Edits to a nanobody against an AraC-like DNA-binding protein

Target, an AraC-like DNA-binding protein from Advenella incenata: MFRSGSEADADSTGFTNGVNPSDHCLAGRVPNKQRQARHKLYTDITLWLYLNFGEASLTGTKVAQQFHISVRTLHKLFHEFNDSATFASFLNDIRMRNARNMLRDSLLGHLSVGDIGWLCGFSDSAHFGKVFKKYHSITPGQMRNRAHGDDEPEASC

Starting nanobody, numbered sequentially along the chain: QVQLQESGGGLVQAGGSLRLSCAASGIFYGVNQMAWYRQTPGKQRERIAIIYIRGLAYYVDSVKGRFTISRDDAKNTMYLQMNSLIPEDTAVYYCNLISFVPAYDNEFWGRGTQVTVSS

The predicted pose of the binder on its target:
């Protein structure tokens, strides 16, 4: 049985721009047009990252330049809309999840571990291996070997 | 909520062509992998083509050179161009996508579209 999906989380709602300046205790609770614009910008940035995570040297500076904002603004957007992740950890999460799926894919068995690291934005295969193991608790080679063993996953490097 | 809808299936003569489309509706993050599967009655669903980031595409040997997967990210739509069709290609074709978001992965499936290749 396949998992058919889950609900997408949409955080934006239609609110009027009518926040009273004297309502300090309510200022952070009611979305306004400025917050809606920041949320759209955050969403556009994350969608762009999902499409472009494979570029090497994808830094906060490069992303900020792409969207014509400062690096400080970029970090503030992540703080406001994703307080469980920084820009750097968000990008790393995308890269590590894609690398895992590619390593587990038997159609990609002809690609080396280093090739998959490169596709996911790593220029140094040793660095890729270290980051991958830190994130997934096993090496890229072990991940591939477990996925390609149909009946009984076995540890191998 | 993301929903997938396949279209373009139908009856075609051997040697003919069809183009399948998979339109994704709804707002979602991290559509990093999209794939086509097919299934004949009594057999396991088989992935036949996959497209990754940078347009990287791979195919099983039985369709390589005849089928082309592509995607239009602006429209959230994936395509499968099927050329030189043979009766063995008769199956229900499903689109699949994986959306990566922080904390969890989500996998989505279409309802499928029938392709029938007559000899």
């Amino acid at each position: 049985m396949f998992r058919s999906g889950s609900e997408a989380d949409a955080d934006s709602t239609g609110f009027t721009n009518g926040v009273n300046p004297s309502d300090h205790c309510l200022a952070g609770r009611v979305p306004n047009k400025q917050r809606q614009a920041r949320h759209k910008l955050y969403t556009d940035i994350t969608l762009w990252l999902y499409l472009n995570f494979g570029e090497a040297s994808l830094t906060g500076t490069k992303v900020a330049q792409q969207f014509h904002i400062s690096v400080r603004t970029l970090h503030k957007l992540f703080h406001e809309f994703n307080d469980s992740a920084t820009f750097a950890s968000f990008l790393n999460d995308i890269r590590m999840r894609n690398a895992r799926n590619m390593l587990r894919d038997s159609l990609l068995g002809h690609l080396s571990v280093g090739d998959i690291g490169w596709l996911c934005g790593f220029s140094d295969s040793a660095h890729f291996g270290k980051v991958f193991k830190k994130y997934h608790s096993i090496t890229p080679g072990q991940m591939r070997n477990r996925a390609h063993g149909d009946d009984e996953p076995e540890a191998s490097c | 909520q993301v929903q997938l809808q396949e279209s373009g299936g139908g009856l075609v003569q051997a040697g003919g062509s069809l183009r399948l489309s998979c339109a994704a509706s709804g707002i979602f993050y991290g559509v990093n992998q999209m794939a086509w599967y097919r299934q004949t009655p009594g057999k396991q669903r088989e992935r036949i083509a996959i497209i990754y980031i940078r347009g990287l595409a791979y195919y099983v040997d039985s369709v390589k050179g005849r089928f082309t997967i592509s995607r239009d990210d602006a429209k959230n739509t994936m395509y499968l161009q099927m050329n030189s069709l043979i009766p063995e290609d008769t199956a229900v074709y499903y689109c699949n996508l994986i959306s990566f978001v922080p904390a969890y992965d989500n996998e989505f499936w279409g309802r499928g579209t029938q392709v029938t290749v007559s000899s």

All structures and binding effects described here were computed, not measured in the laboratory.

Design 1. Y52P replaced a CDR2 tyrosine in the starting nanobody, the initial baseline, which had no reliable pose from which to read contacts. In the computational screen, the edit was predicted to weaken binding. The variant was equally hard to place, leaving the cause unknown.

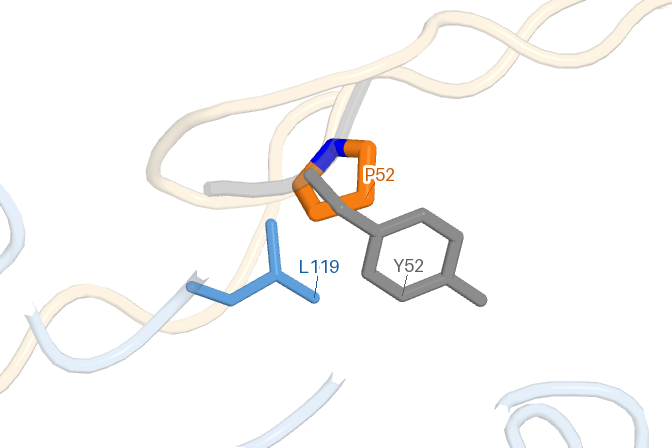
Y52P near target Leu119, with the old binder laid onto the new pose, the old side chain gray, the new one orange and target residues blue. The close-ups each come from a single predicted structure, whose polar contacts are dashed; the text follows the consensus of the predictions, so the two can differ.

Design 2. D105Q/F108Y removed a charge and added a hydroxyl in CDR3, where contacts were likewise undetermined. Checked in silico, the pair looked like a downgrade. No dependable pose emerged to explain this.

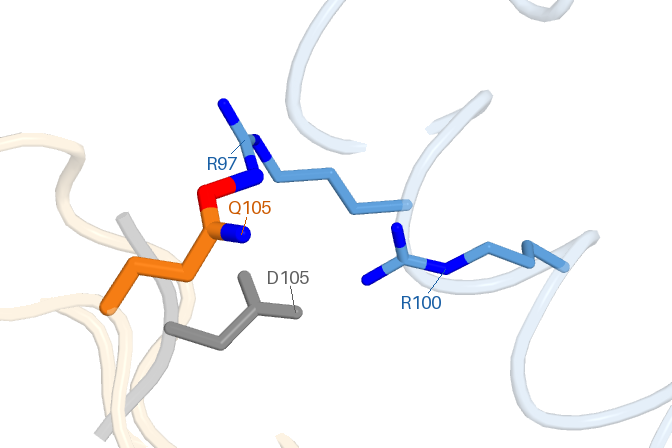
D105Q with target Arg97 and Arg100.

Design 3. N32M/V101S changed an asparagine in CDR1 and a valine in CDR3, neither with known contacts. The model suggested higher affinity than before, and this became the baseline. A defined pose appeared: Met32 lay against target Arg97, Asn98 and Asn101, while the backbone of Ser101 hydrogen-bonded to target Arg97. Either edit, or both, may have anchored the nanobody on this helix.

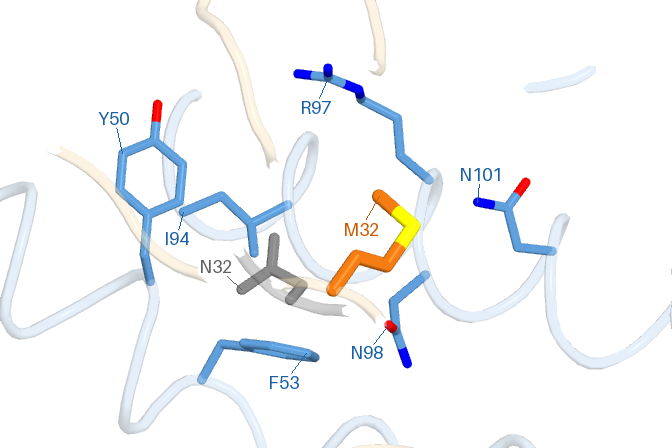
N32M with target Arg97, Asn98 and Asn101.

Design 4. G26R/Y29F/I50R/F100Y spanned all three loops. Gly26 had no lasting contact, Tyr29 grazed target Leu47 and Tyr50, Ile50 grazed target Asp105 and Leu107, and Phe100 rested on target Tyr50 and Ile94. Under these edits, the predicted interface became much weaker. The pose was no longer reliable, and no single edit could be blamed.

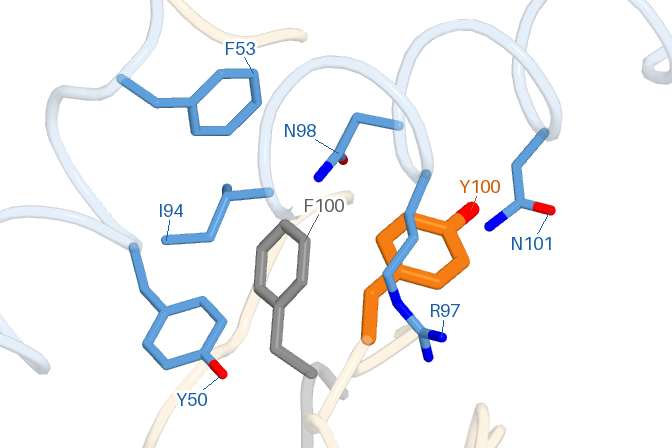
F100Y with target Tyr50, Ile94 and Arg97.

Design 5. I27L/I50W/I53L/F108Q altered two residues without stable contacts, Ile27 and Phe108, together with the lightly engaged Ile50 and with Ile53, which lay on target Phe53. Once edited, the nanobody was expected to grip far more loosely than the baseline. The pose again became uncertain. Crowding by Trp50 was one possible, untested cause.

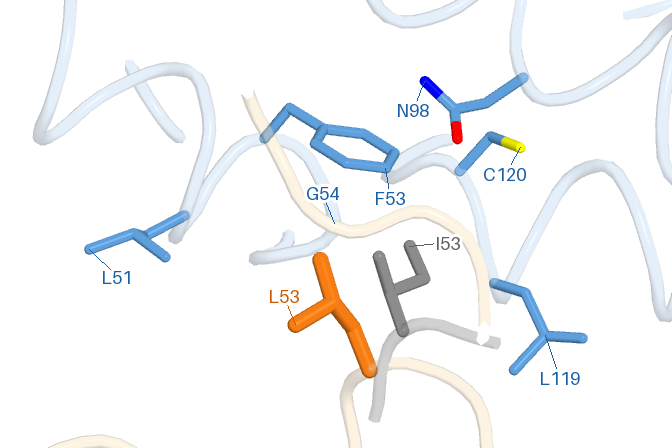
I53L with target Leu51, Phe53 and Leu119.

Design 6. I53P changed only the CDR2 isoleucine resting on target Phe53. The predicted effect was stronger binding, and the edit was carried forward. Pro53 kept that contact, although the pose shifted and Met32 stopped packing against target Asn101. Proline restricts the backbone, so it may have held the loop in a favorable shape while still presenting a nonpolar surface.

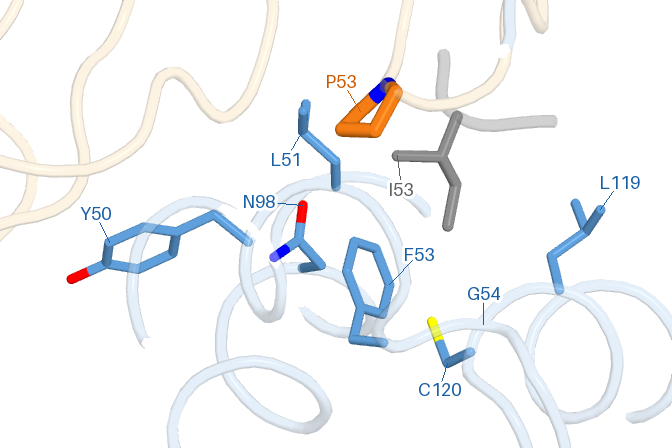
I53P with target Leu51, Phe53 and Gly54.

Design 7. Q33R/P53V/A57T replaced Gln33, which brushed target Asn101, Pro53, which lay on target Phe53, and Ala57, which had no steady partner. The screen predicted much weaker binding. The pose moved, with Arg33 forming a salt bridge to target Asp105, Val53 still on Phe53 and Thr57 unengaged. Losing the proline's rigidity may have contributed, and the new charge pair did not rescue the combination.

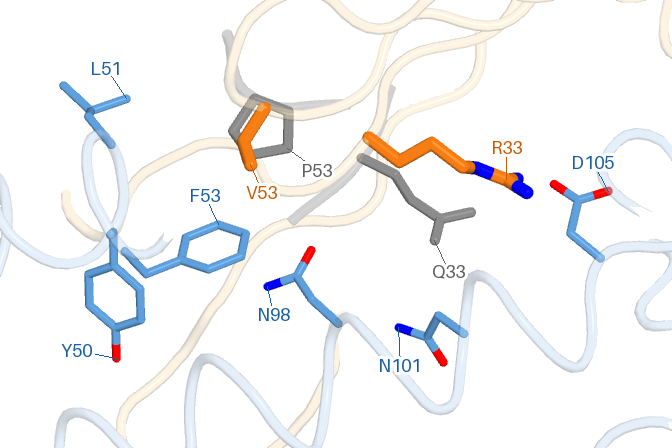
P53V and Q33R with target Phe53, Asn101 and Asp105.

Design 8. F28T/I98L/F100M/Y104R changed CDR1 and CDR3. Phe28 and Ile98 had no persistent contacts, Phe100 sat against target Tyr50, Asp93, Ile94 and Arg97, and Tyr104 hydrogen-bonded through its backbone to target Arg97. In silico, the set looked like an upgrade, and it became the baseline. Met100 and Arg104 preserved their predecessors' contacts, Thr28 stayed free and Leu98 just reached target Asn101. Flexible methionine may have fitted its site better, but such similar contacts did not explain the gain.

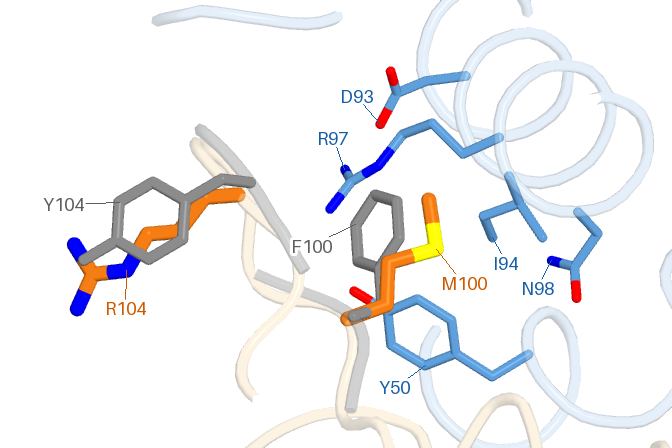
F100M and Y104R with target Tyr50, Asp93, Ile94 and Arg97.

Design 9. G30F/L56F/P102F introduced phenylalanine into each loop. Gly30 had skimmed target Leu47 and Tyr50, Leu56 had packed on target Leu119, and Pro102 had brushed target Arg97. The modelled affinity was far lower than before. The new rings met target Tyr50, Leu119 and Phe90, respectively, but the pose shifted, parting Met32 from target Arg97 and Tyr58 from target Leu107. The added bulk may have displaced more useful contacts than it made.

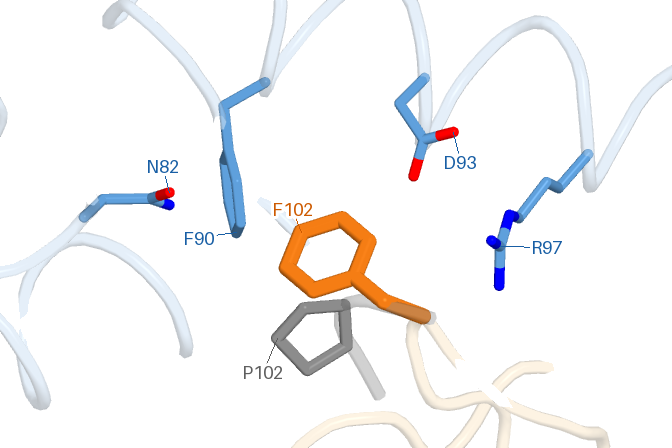
P102F with target Phe90, Asp93 and Arg97.

Design 10. I50Y/P102W enlarged two marginal residues, Ile50 beside target Asp105 and Leu107, and Pro102 beside target Arg97. With both edits, the computed interface became much weaker. Tyr50 of the nanobody hydrogen-bonded to the backbone of target Leu107 and packed against Leu108, while Trp102 only grazed the target's Tyr50. In the shifted pose, Tyr58 lost its packing on target Leu107 and Arg104 lost its bond to target Arg97, again suggesting too little room for large rings.

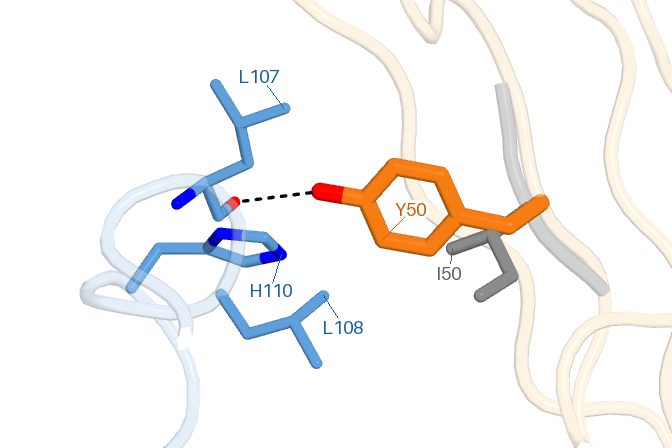
I50Y with target Leu107, Leu108 and His110, the old binder laid onto the new pose.

Design 11. R54D reversed the charge of a CDR2 arginine that formed a salt bridge with target Glu55. With this edit, the nanobody was predicted to hold on far more loosely than the baseline. No credible pose remained. Aspartate could not keep the bridge and probably repelled Glu55, pointing to a need for positive charge here.

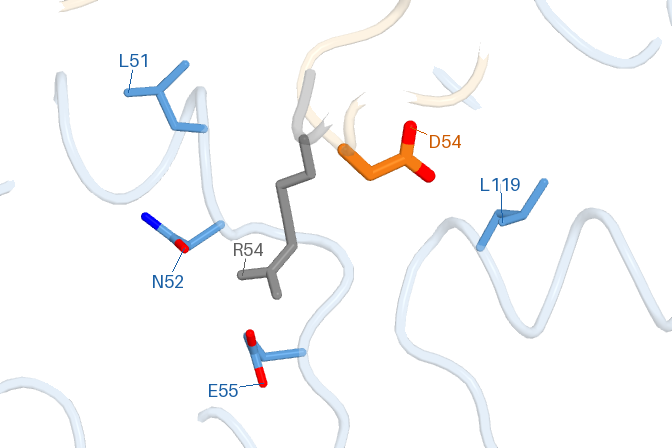
R54D with target Asn52 and Glu55, the variant laid onto the earlier design's pose.

Design 12. Y52D/Y59P removed two CDR2 tyrosines. Tyr52 had packed against target Met102 and Leu108 and hydrogen-bonded to target Asp105, whereas Tyr59 had only brushed target Leu107. The computed result was much weaker binding. The complex could not be placed with confidence. Asp52 presumably sacrificed the ring's packing and brought a like charge toward Asp105, though Pro59 might also have distorted the backbone.

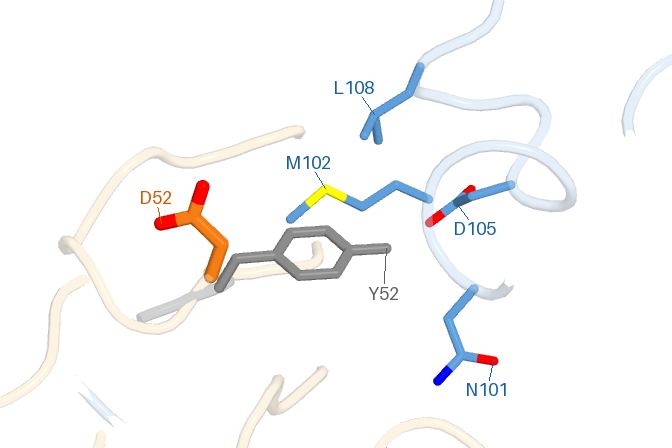
Y52D with target Met102, Asp105 and Leu108, the variant laid onto the earlier design's pose.

Design 13. A103S added a hydroxyl to a CDR3 residue with no regular target contact. The screen predicted essentially unchanged binding, and the baseline was retained. Ser103 also found no partner, which probably explained the position's indifference.

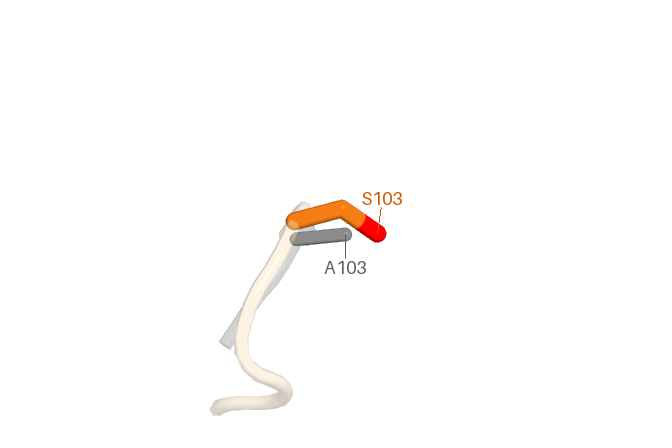
A103S, with no target residue close enough to be drawn.

Design 14. Y52F/L56I removed the hydroxyl of Tyr52, which bonded to target Asp105, and reshaped Leu56, which lay on target Leu119. Checked in silico, the pair looked like a large downgrade. Phe52 still packed against target Met102 and Leu108, and Ile56 against Leu119, but the hydrogen bond was gone. Ile50 also took over from Tyr58 in packing on target Leu107. The missing bond was a plausible cause, although L56I was never tested separately.

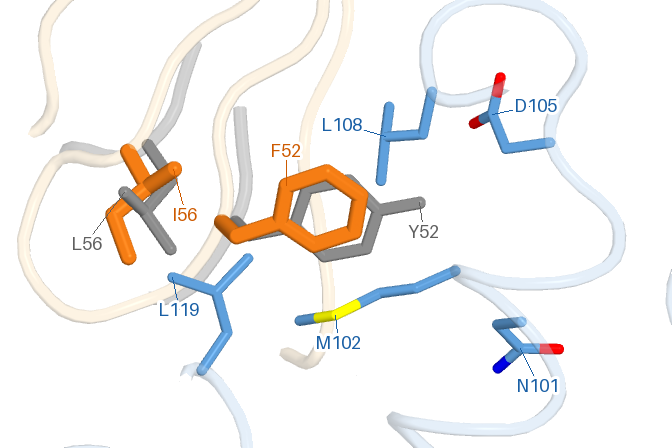
Y52F and L56I with target Met102, Asp105, Leu108 and Leu119.

Design 15. Y58A/A103S/D105E trimmed Tyr58, which covered target Leu107, Leu108 and His110, and revisited the unengaged Ala103. It also lengthened the nanobody's Asp105, which formed salt bridges with target Arg97 and Arg100 and a hydrogen bond with Asn101. The model suggested higher affinity, and all three edits entered the baseline. Glu105 kept those polar contacts and Ser103 remained free. Ala58 retained only target Leu107, while Leu56 gained target Leu108 and Leu111. Since A103S alone had been neutral, the gain probably came from room freed for Leu56, glutamate's longer reach, or both.

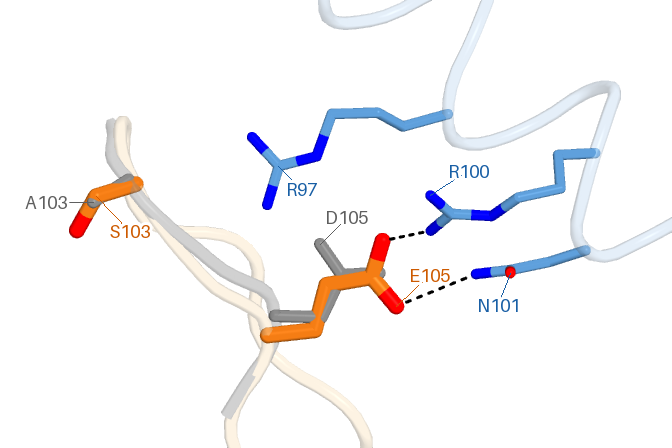
D105E and A103S with target Arg97, Arg100 and Asn101.

Design 16. G30W/Y52L/P53H/A58L replaced Gly30, at the edge of target Leu47 and Tyr50, and three CDR2 residues: Tyr52 on target Met102, Asp105 and Leu108, Pro53 on target Phe53, and Ala58 on target Leu107. Under these edits, the predicted interface became far weaker. The nanobody adopted a different pose. Trp30 grazed target Asn52, Leu52 moved to target Leu119, His53 met target Trp118 and Leu119, and Leu58 touched target Leu107 and Leu108. Losing both Tyr52 and Pro53 may have unseated CDR2.

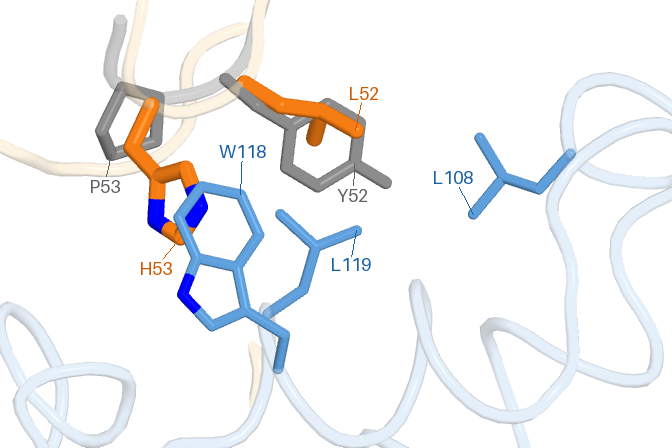
Y52L and P53H with target Leu108, Trp118 and Leu119, the old binder laid onto the new pose.

Design 15 was the best overall, with a confidently modelled interface and far better predicted binding than the start: QVQLQESGGGLVQAGGSLRLSCAASGITYGVMQMAWYRQTPGKQRERIAIIYPRGLAAYVDSVKGRFTISRDDAKNTMYLQMNSLIPEDTAVYYCNLLSMSPSRENEFWGRGTQVTVSS

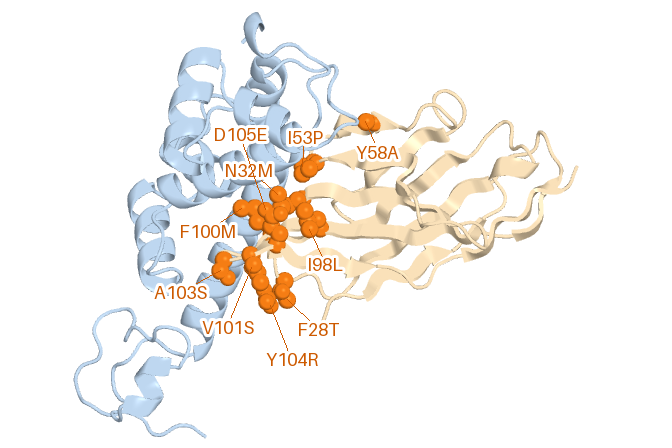
The final complex, with the target pale blue, the binder pale orange and side chains that differ from the start as orange spheres.

The predictions favored a binder that met the target's Asp93–Met102 helical stretch with both packing and polar contacts. In the nanobody, Met32 lay on target Arg97 and Asn98, Met100 lay against target Tyr50 and Ile94, and Ser101 and Arg104 bonded through their backbones to target Arg97. An acidic residue at nanobody position 105 complemented target Arg97 and Arg100.

In CDR2, the predictions favored tyrosine at 52, offering a ring to target Met102 and Leu108 and a hydroxyl to target Asp105, which also paired with framework Arg47. They favored proline at 53 against target Phe53 and a positive charge at 54 opposite target Glu55. Leucine at 56, with a small neighbor at 58, suited the target's patch of Leu107, Leu108, Leu111 and Leu119.

The predictions disfavored negative charge at nanobody position 54 and every design that replaced Tyr52 or placed a bulky residue at 30, 50 or 102, although most of those edits were tested only in combination. New contacts did not appear to compensate when established ones were displaced.